The target is a pyridoxamine 5'-phosphate oxidase family protein from Hyphomicrobiales.

Target sequence: MLLNPELAGFITSPVMIIIGTRDDRNKPEIGRCVGSRVVPDTASVEVIISAWQWRRTVDNLLVNGQAAITFVRPSDYACYQVKGRARIRMATASDMDLSQAYIAAVTAALHEQGVLPAMSAVWLTNREAVVAQLSVETVSIKTPGQRAGTVLGVDHGFAAP

Starting minibinder sequence: MENFQMMAYFLQFDILYAYFSKKDRRIGNRLEALILMTDDEKKQEKYFKKFQKKVEKLEKKLR

Predicted structure:
Amino acid sequence: MLLNPELAGFITSPVMIIIGTRDDRNKPEIGRCVGSRVVPDTASVEVIISAWQWRRTVDNLLVNGQAAITFVRPSDYACYQVKGRARIRMATASDMDLSQAYIAAVTAALHEQGVLPAMSAVWLTNREAVVAQLSVETVSIKTPGQRAGTVLGVDHGFAAP
Amino acid sequence: MENFQMMAYFLQFDILYAYFSKKDRRIGNRLEALILMTDDEKKQEKYFKKFQKKVEKLEKKLR
Repeated sequence: MLLNPELAGFITSPVMIIIGTRDDRNKPEIGRCVGSRVVPDTASVEVIISAWQWRRTVDNLLVNGQAAITFVRPSDYACYQVKGRARIRMATASDMDLSQAYIAAVTAALHEQGVLPAMSAVWLTNREAVVAQLSVETVSIKTPGQRAGTVLGVDHGFAAP
Repeated sequence: MENFQMMAYFLQFDILYAYFSKKDRRIGNRLEALILMTDDEKKQEKYFKKFQKKVEKLEKKLR
């Protein structure tokens, strides 16, 4: 329901993945993820994130799990946001394979939009990767146009500072 | 229309990210997080205006 096939396909395509978190004083931190999957037959999304590059963001997830994950296709700005609670687990070899395939695909997609691979590599690292498994509470359509701002699913108590 | 402009500036920030200092990256990243996580439309607009100005200033520094 929340993760219909259209959304699941979008989440797992070579889109930019941006995760927003906050600490217990509501100070926001961002991360850029390097892989995604939808857990079959669940309302869960997994994203791969470097604890080396995005330490504050991973620390926030360990403390409170509050997350907003935004997926943006660079070619046309199609965009979805999911919000919910995340749990952290260690990345497996399979997760690292997924991450490498994602990095290759999104690097190519960004290159098509004029971003040189050397430039995107700066924020596409999977060193010391962990997996944030998000239980999706809401889905928002952020794509520009007549569907923008549509919220699917249940509301959550998550609020920005 | 507004969401289009917002996404364009997010993309522009990411495109130029490699050229920014560590400090400027941190400032931009936090503004982006504020925009993405707020549900209050007035606060979101305020944060986006700040982000927009920051991205424009950073772009000018690269010229």

Every structure and every effect on binding described here is a computed prediction, not a measurement.

When leucine in place of Phe13, proline in place of Asp14 and lysine in place of Glu32 are modeled together in the binder, the complex is destabilized. No reliable pose emerges. In the starting design, Asp14 and Glu32 both form salt bridges with the target's Arg32, which Phe13 only grazes. Lysine would bring like charges together, and proline may disrupt the first helix.

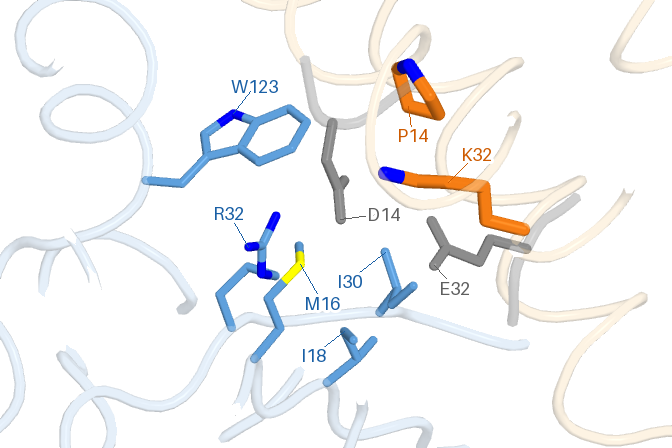
Proline in place of Asp14 and lysine in place of Glu32 near target Met16, Arg32 and Trp123, with old side chains gray, new ones orange and target residues blue. Only one of the repeated predictions is pictured each time, with dashes for its possible hydrogen bonds; the text counts only contacts that most of the models share.

Combining leucine in place of Phe13, serine in place of Asp39 and methionine in place of Tyr47 probably impairs binding severely. The binder's placement becomes uncertain. Phe13 and Tyr47 have little or no target contact, so the likeliest cost is at loop residue Asp39, whose salt bridge to target Lys83 a neutral serine cannot make.

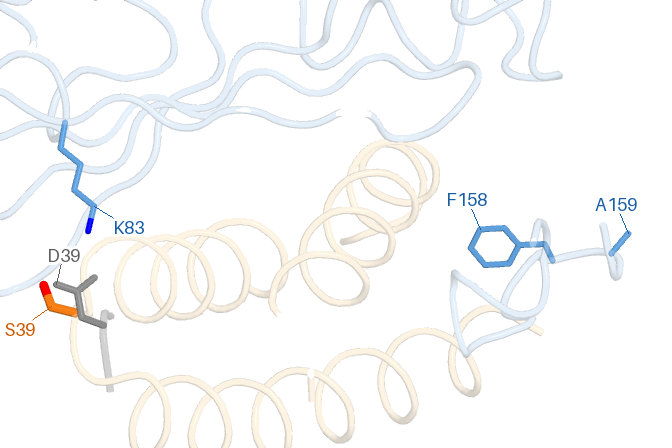
Serine in place of Asp39, with target Lys83, Phe158 and Ala159.

If asparagine in place of Asp14, alanine in place of Arg25 and proline in place of Glu32 are tested together, they should come out far behind the starting design. The model finds no convincing pose. Arg25 merely brushes target Val122, but the other changes remove both acids paired with target Arg32, and proline may also distort the second helix.

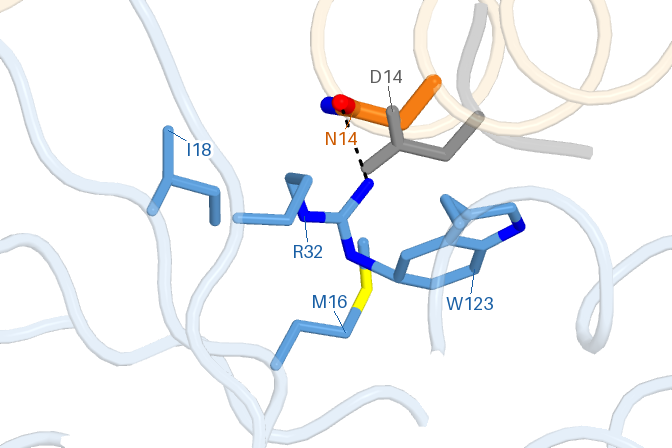
Asparagine in place of Asp14, with target Met16, Arg32 and Trp123.

The variant with arginine in place of Phe4, isoleucine in place of Met7 and glutamate in place of Asn29 is predicted to be affinity-enhancing. Arg4 lies against target Tyr77 and Pro144 as phenylalanine does, so an aromatic ring seems unnecessary there. Ile7 keeps target Tyr77 and Cys79 and exchanges Val72 for Pro144. Glu29 gives up a hydrogen bond to target Arg32, stays against Ile30 and reaches Trp54, while binder Glu32 slips off Ile30. No single change can be credited, and all three enter the working design.

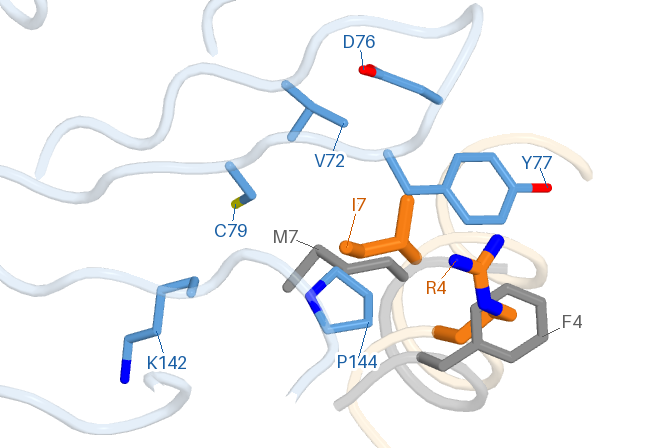
Isoleucine in place of Met7 and arginine in place of Phe4, with target Val72, Tyr77, Cys79 and Pro144.

With alanine in place of Arg25, phenylalanine in place of Glu32 and tyrosine in place of Asp40, predicted binding strength seems far lower than for the working design. No dependable pose remains. Asp40 has no steady partner and Arg25 hardly any, which points to position 32, where a bulky, uncharged ring cannot replace the salt bridge to target Arg32.

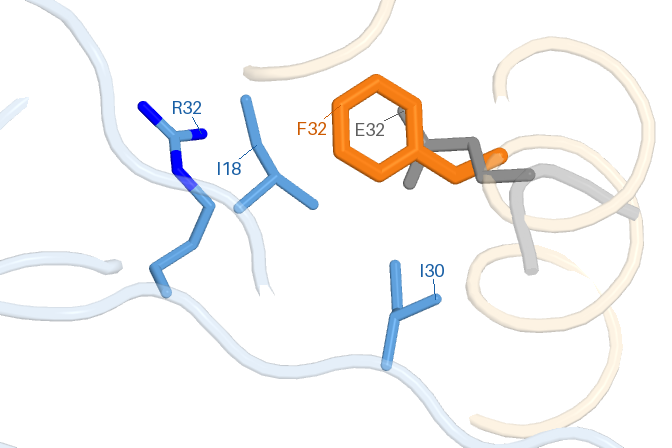
Phenylalanine in place of Glu32, with target Ile18, Ile30 and Arg32.

When glutamate in place of Asp14 and tyrosines in place of Leu36 and Met37 are modeled, the complex is less stable, and its arrangement is unresolved. In the working design, Leu36 rests on target Ile18 and Thr70, and Met37 on Gly20, Thr21 and Arg22. Two rigid rings may be too large for this strand surface, though the longer acid at position 14 could also matter.

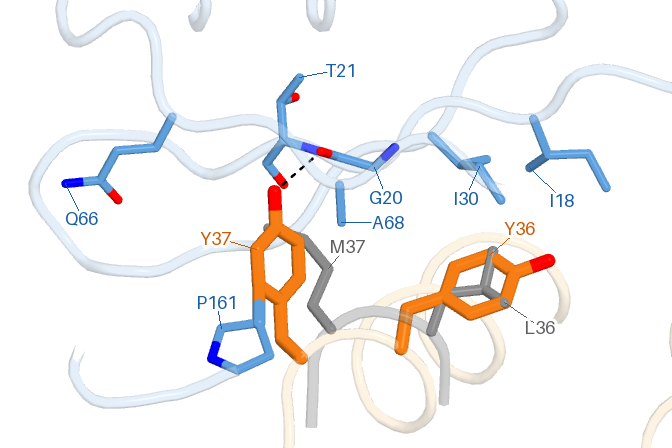
Tyrosines in place of Met37 and Leu36, with target Ile18, Gly20, Thr21 and Ala68.

Introducing lysine in place of Arg25, serine in place of Arg26 and lysine in place of Glu32 probably weakens binding greatly. The binder has no trustworthy position. Serine would relieve Arg26's like-charge encounter with target Arg56 but forfeit its salt bridge to target Glu29. The stronger suspect is again a positive charge at position 32, facing the target's Arg32.

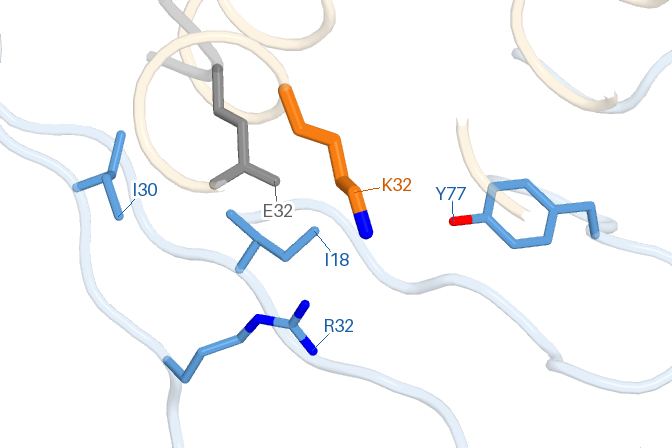
Lysine in place of Glu32, with target Ile18, Ile30 and Arg32.

A variant carrying leucine in place of Arg25, glutamine in place of Leu36 and serine in place of Met37 should finish well behind the working design. It yields no credible pose. Two hydrophobic side chains that cover the target's strands around Ile18 and Gly20 become polar, and polar groups are costly to bury without hydrogen-bond partners.

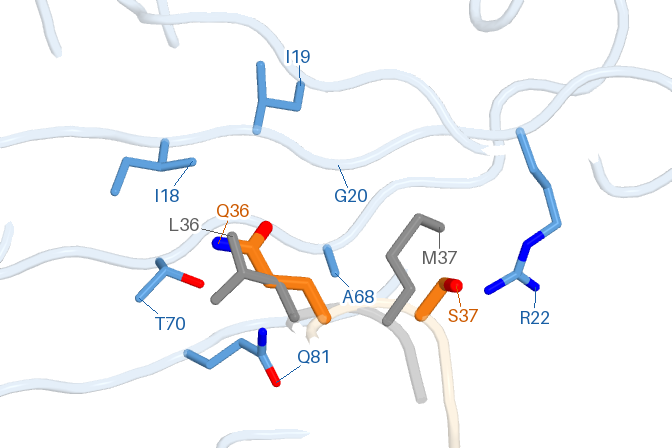
Glutamine in place of Leu36 and serine in place of Met37, with target Ile18, Gly20, Arg22 and Thr70.

The pairing of alanine in place of Asp14 and leucine in place of Met37 is computed to be strongly affinity-enhancing. Ala14 loses the salt bridge to target Arg32 and the contact with Met16, yet keeps its packing and backbone hydrogen bond with Trp123. That salt bridge is therefore dispensable in the model, perhaps because burying an acid beside nonpolar residues offsets its benefit. Leu37 covers target Gly20, Thr21 and Arg22 as methionine does and adds a backbone hydrogen bond with Lys83.

Elsewhere, binder Asn3 gains contact with target Lys142 and binder Phe10 with Ile18, while the binder's Glu29 and Leu36 leave Trp54 and Thr70, respectively. The two changes cannot be weighed separately, and both join the working design.

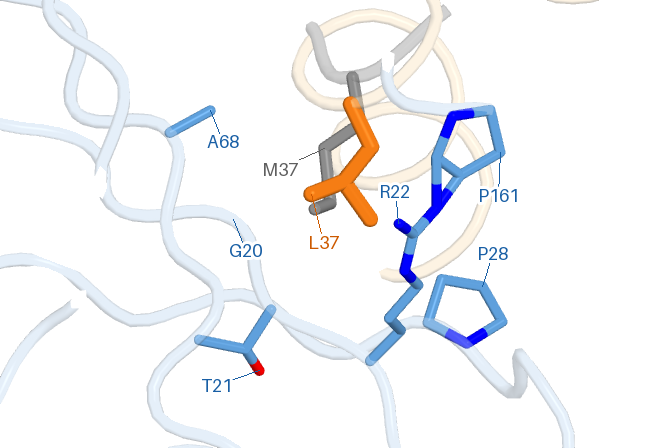
Leucine in place of Met37, with target Gly20, Thr21, Arg22 and Pro28.

For leucine in place of Glu2 with serines in place of Asn3 and Ala8, modeled binding seems weaker than for the working design. Leu2 finds target Lys142, but the shorter Ser3 loses asparagine's hydrogen bond to that residue's backbone. Ser8 still meets target Tyr77. Binder Phe10 leaves Ile18, and Leu37 loses its bond with Lys83. These losses apparently outweigh the gains, which include a hydrogen bond from binder Arg4 to the backbone of target Asp76.

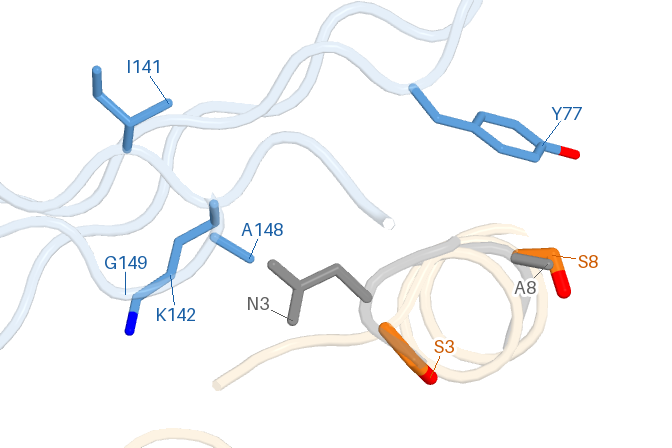
Serines in place of Asn3 and Ala8, with target Tyr77, Ile141 and Lys142.

When leucine in place of Ile7, asparagine in place of Ala8 and serine in place of Arg30 are modeled, the complex is greatly destabilized. Locally there are gains: Leu7 adds target Val72, and Asn8 hydrogen-bonds to Tyr77. Ser30, however, loses arginine's salt bridge to target Glu29 and its packing on Lys27, and only skims Pro28. This may cost more than escaping the nearby positive charges of Lys27 and Arg56 returns. Binder Asn3, Phe10 and Leu11 also lose contacts.

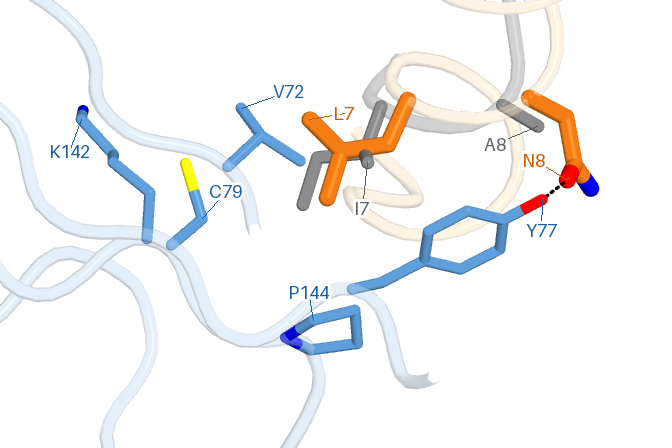
Leucine in place of Ile7 and asparagine in place of Ala8, with target Val72, Tyr77, Cys79 and Pro144.

Putting tryptophan in place of Tyr17, aspartate in place of Glu29 and phenylalanine in place of Ala33 probably impairs binding heavily. No pose is well supported. In the working design, Ala33 sits against target Pro28, Glu29 and Ile30, where a ring may not fit. Tryptophan could also crowd target Val122 and Trp123, and aspartate might fall short of Ile30.

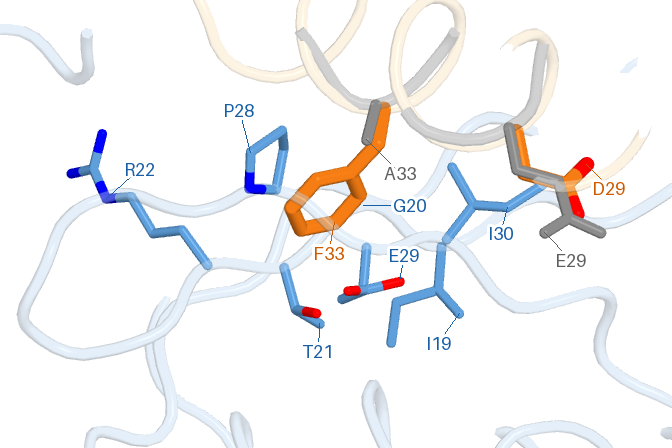
Phenylalanine in place of Ala33 and aspartate in place of Glu29, laid onto the working design's pose near target Pro28, Glu29 and Ile30.

If serine in place of Ala14, proline in place of Ala33 and methionine in place of Leu37 are tested, they should trail the working design by a wide margin. Ser14 gains a hydrogen bond to target Arg32, and Pro33 keeps alanine's neighbors. Met37 lacks the backbone bond with target Lys83, however, and binder Asn3, Phe10 and Arg30 each shed a contact. The contacts only partly explain so large a drop, and proline may be straining the second helix.

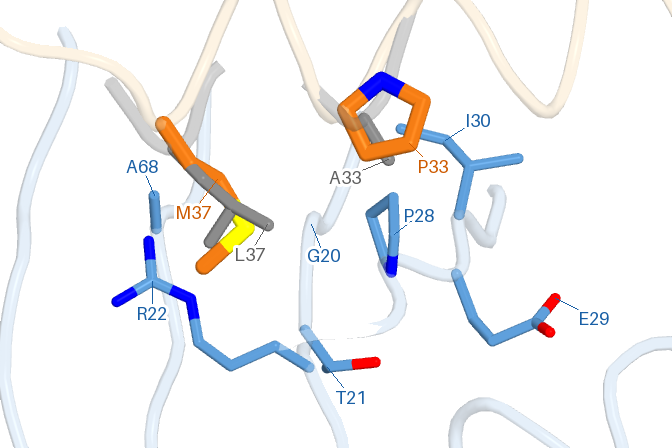
Methionine in place of Leu37 and proline in place of Ala33, with target Gly20, Arg22, Pro28 and Ile30.

The variant with glutamate in place of Arg25, serine in place of Glu32 and lysine in place of Asp39 is predicted to be sharply affinity-lowering. Its docking is uncertain. It removes the acids that pair with target Arg32 and Lys83, and the new lysine would be expected to repel Lys83.

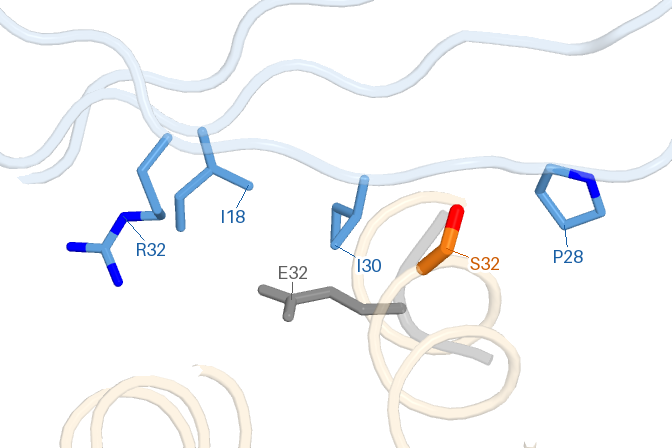
Serine in place of Glu32, with target Ile18, Ile30 and Arg32.

With isoleucine in place of Arg30 and glutamines in place of Glu32 and Leu36, computed binding strength appears far below the working design's. Again no reliable pose is found. The salt bridges to target Glu29 and Arg32 can no longer form, since glutamine has glutamate's shape without its charge, and target Ile18 would face a polar group instead of leucine.

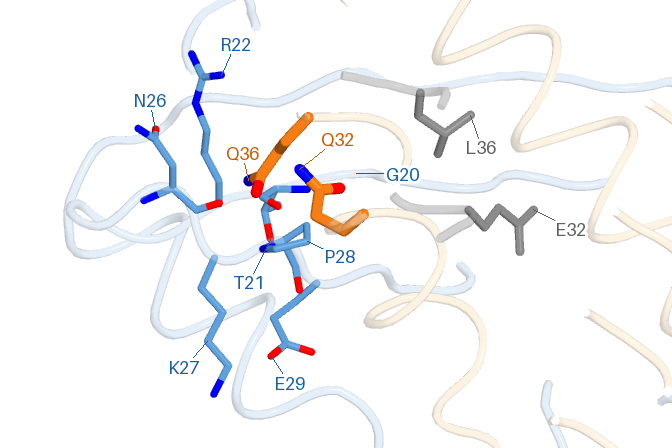
Glutamines in place of Leu36 and Glu32, laid onto the working design's pose near target Gly20, Arg22, Pro28 and Glu29.

When isoleucine in place of Leu11, lysine in place of Tyr19 and alanine in place of Gly28 are modeled, the complex is stabilized. Ile11 keeps target Tyr77 and trades Met16 for Val72 and Pro74, a nonpolar patch suited to a branched side chain. Lys19 rests on target Met119 as tyrosine does. Ala28 has no steady target contact but may firm up the second helix. Binder Ala14 now reaches Met16 and Leu36 regains Thr70, while Arg26 stops packing against Arg56. All three changes are kept, their separate contributions unknown.

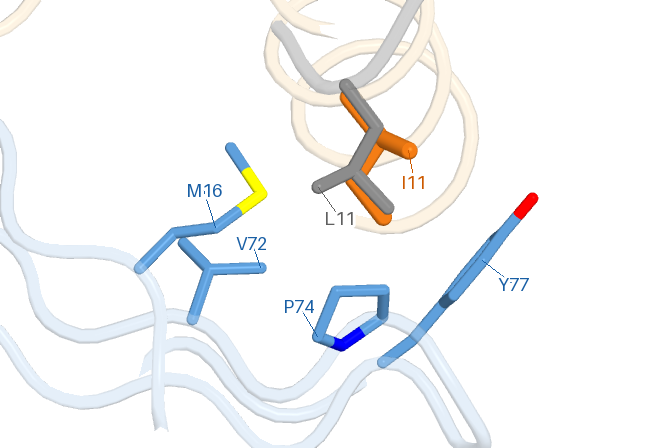
Isoleucine in place of Leu11, with target Met16, Val72, Pro74 and Tyr77.

This working design is the best overall, predicted to bind far better than the start and with a confidently modeled interface.

Final sequence: MENRQMIAYFIQFAILYAKFSKKDRRIAERLEALILLTDDEKKQEKYFKKFQKKVEKLEKKLR

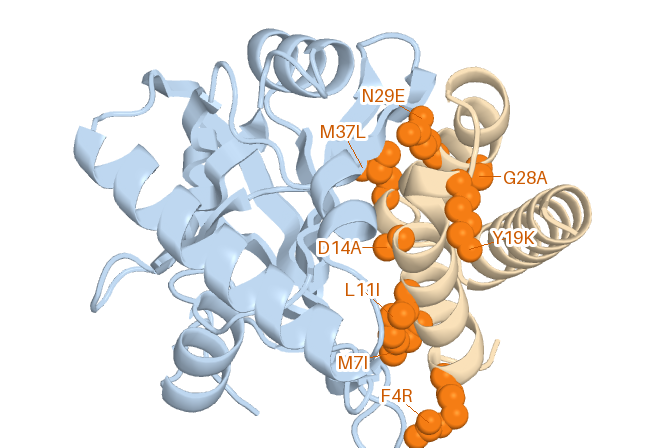
The whole final complex, with the target pale blue, the binder pale orange and side chains that differ from the start as orange spheres.

The predictions favor a binder that lays two intact helices across the target, though every preference is inferred from changes made in combination. On the first helix, they favor isoleucines at 7 and 11 around target Tyr77, asparagine at 3 to bond with the Lys142 backbone, and a small nonpolar residue at 14 against Trp123, flanked by Tyr17 and Ala18 on the helix bearing target Met119 and Val122. Positions 4 and 19 accept long basic side chains.

On the second helix and the loop after it, they favor alanine at 33 and leucines at 36 and 37 over the target's strands, along with three charge pairs: binder Arg30 with target Glu29, binder Glu32 with target Arg32, and binder Asp39 with target Lys83. Glu32 has the broadest support, since every variant replacing it loses a dependable pose. The predictions argue against prolines within the helices, aromatic rings at 33, 36 or 37, polar side chains at 36 or 37, and positive charges facing the target's Arg32 or Lys83.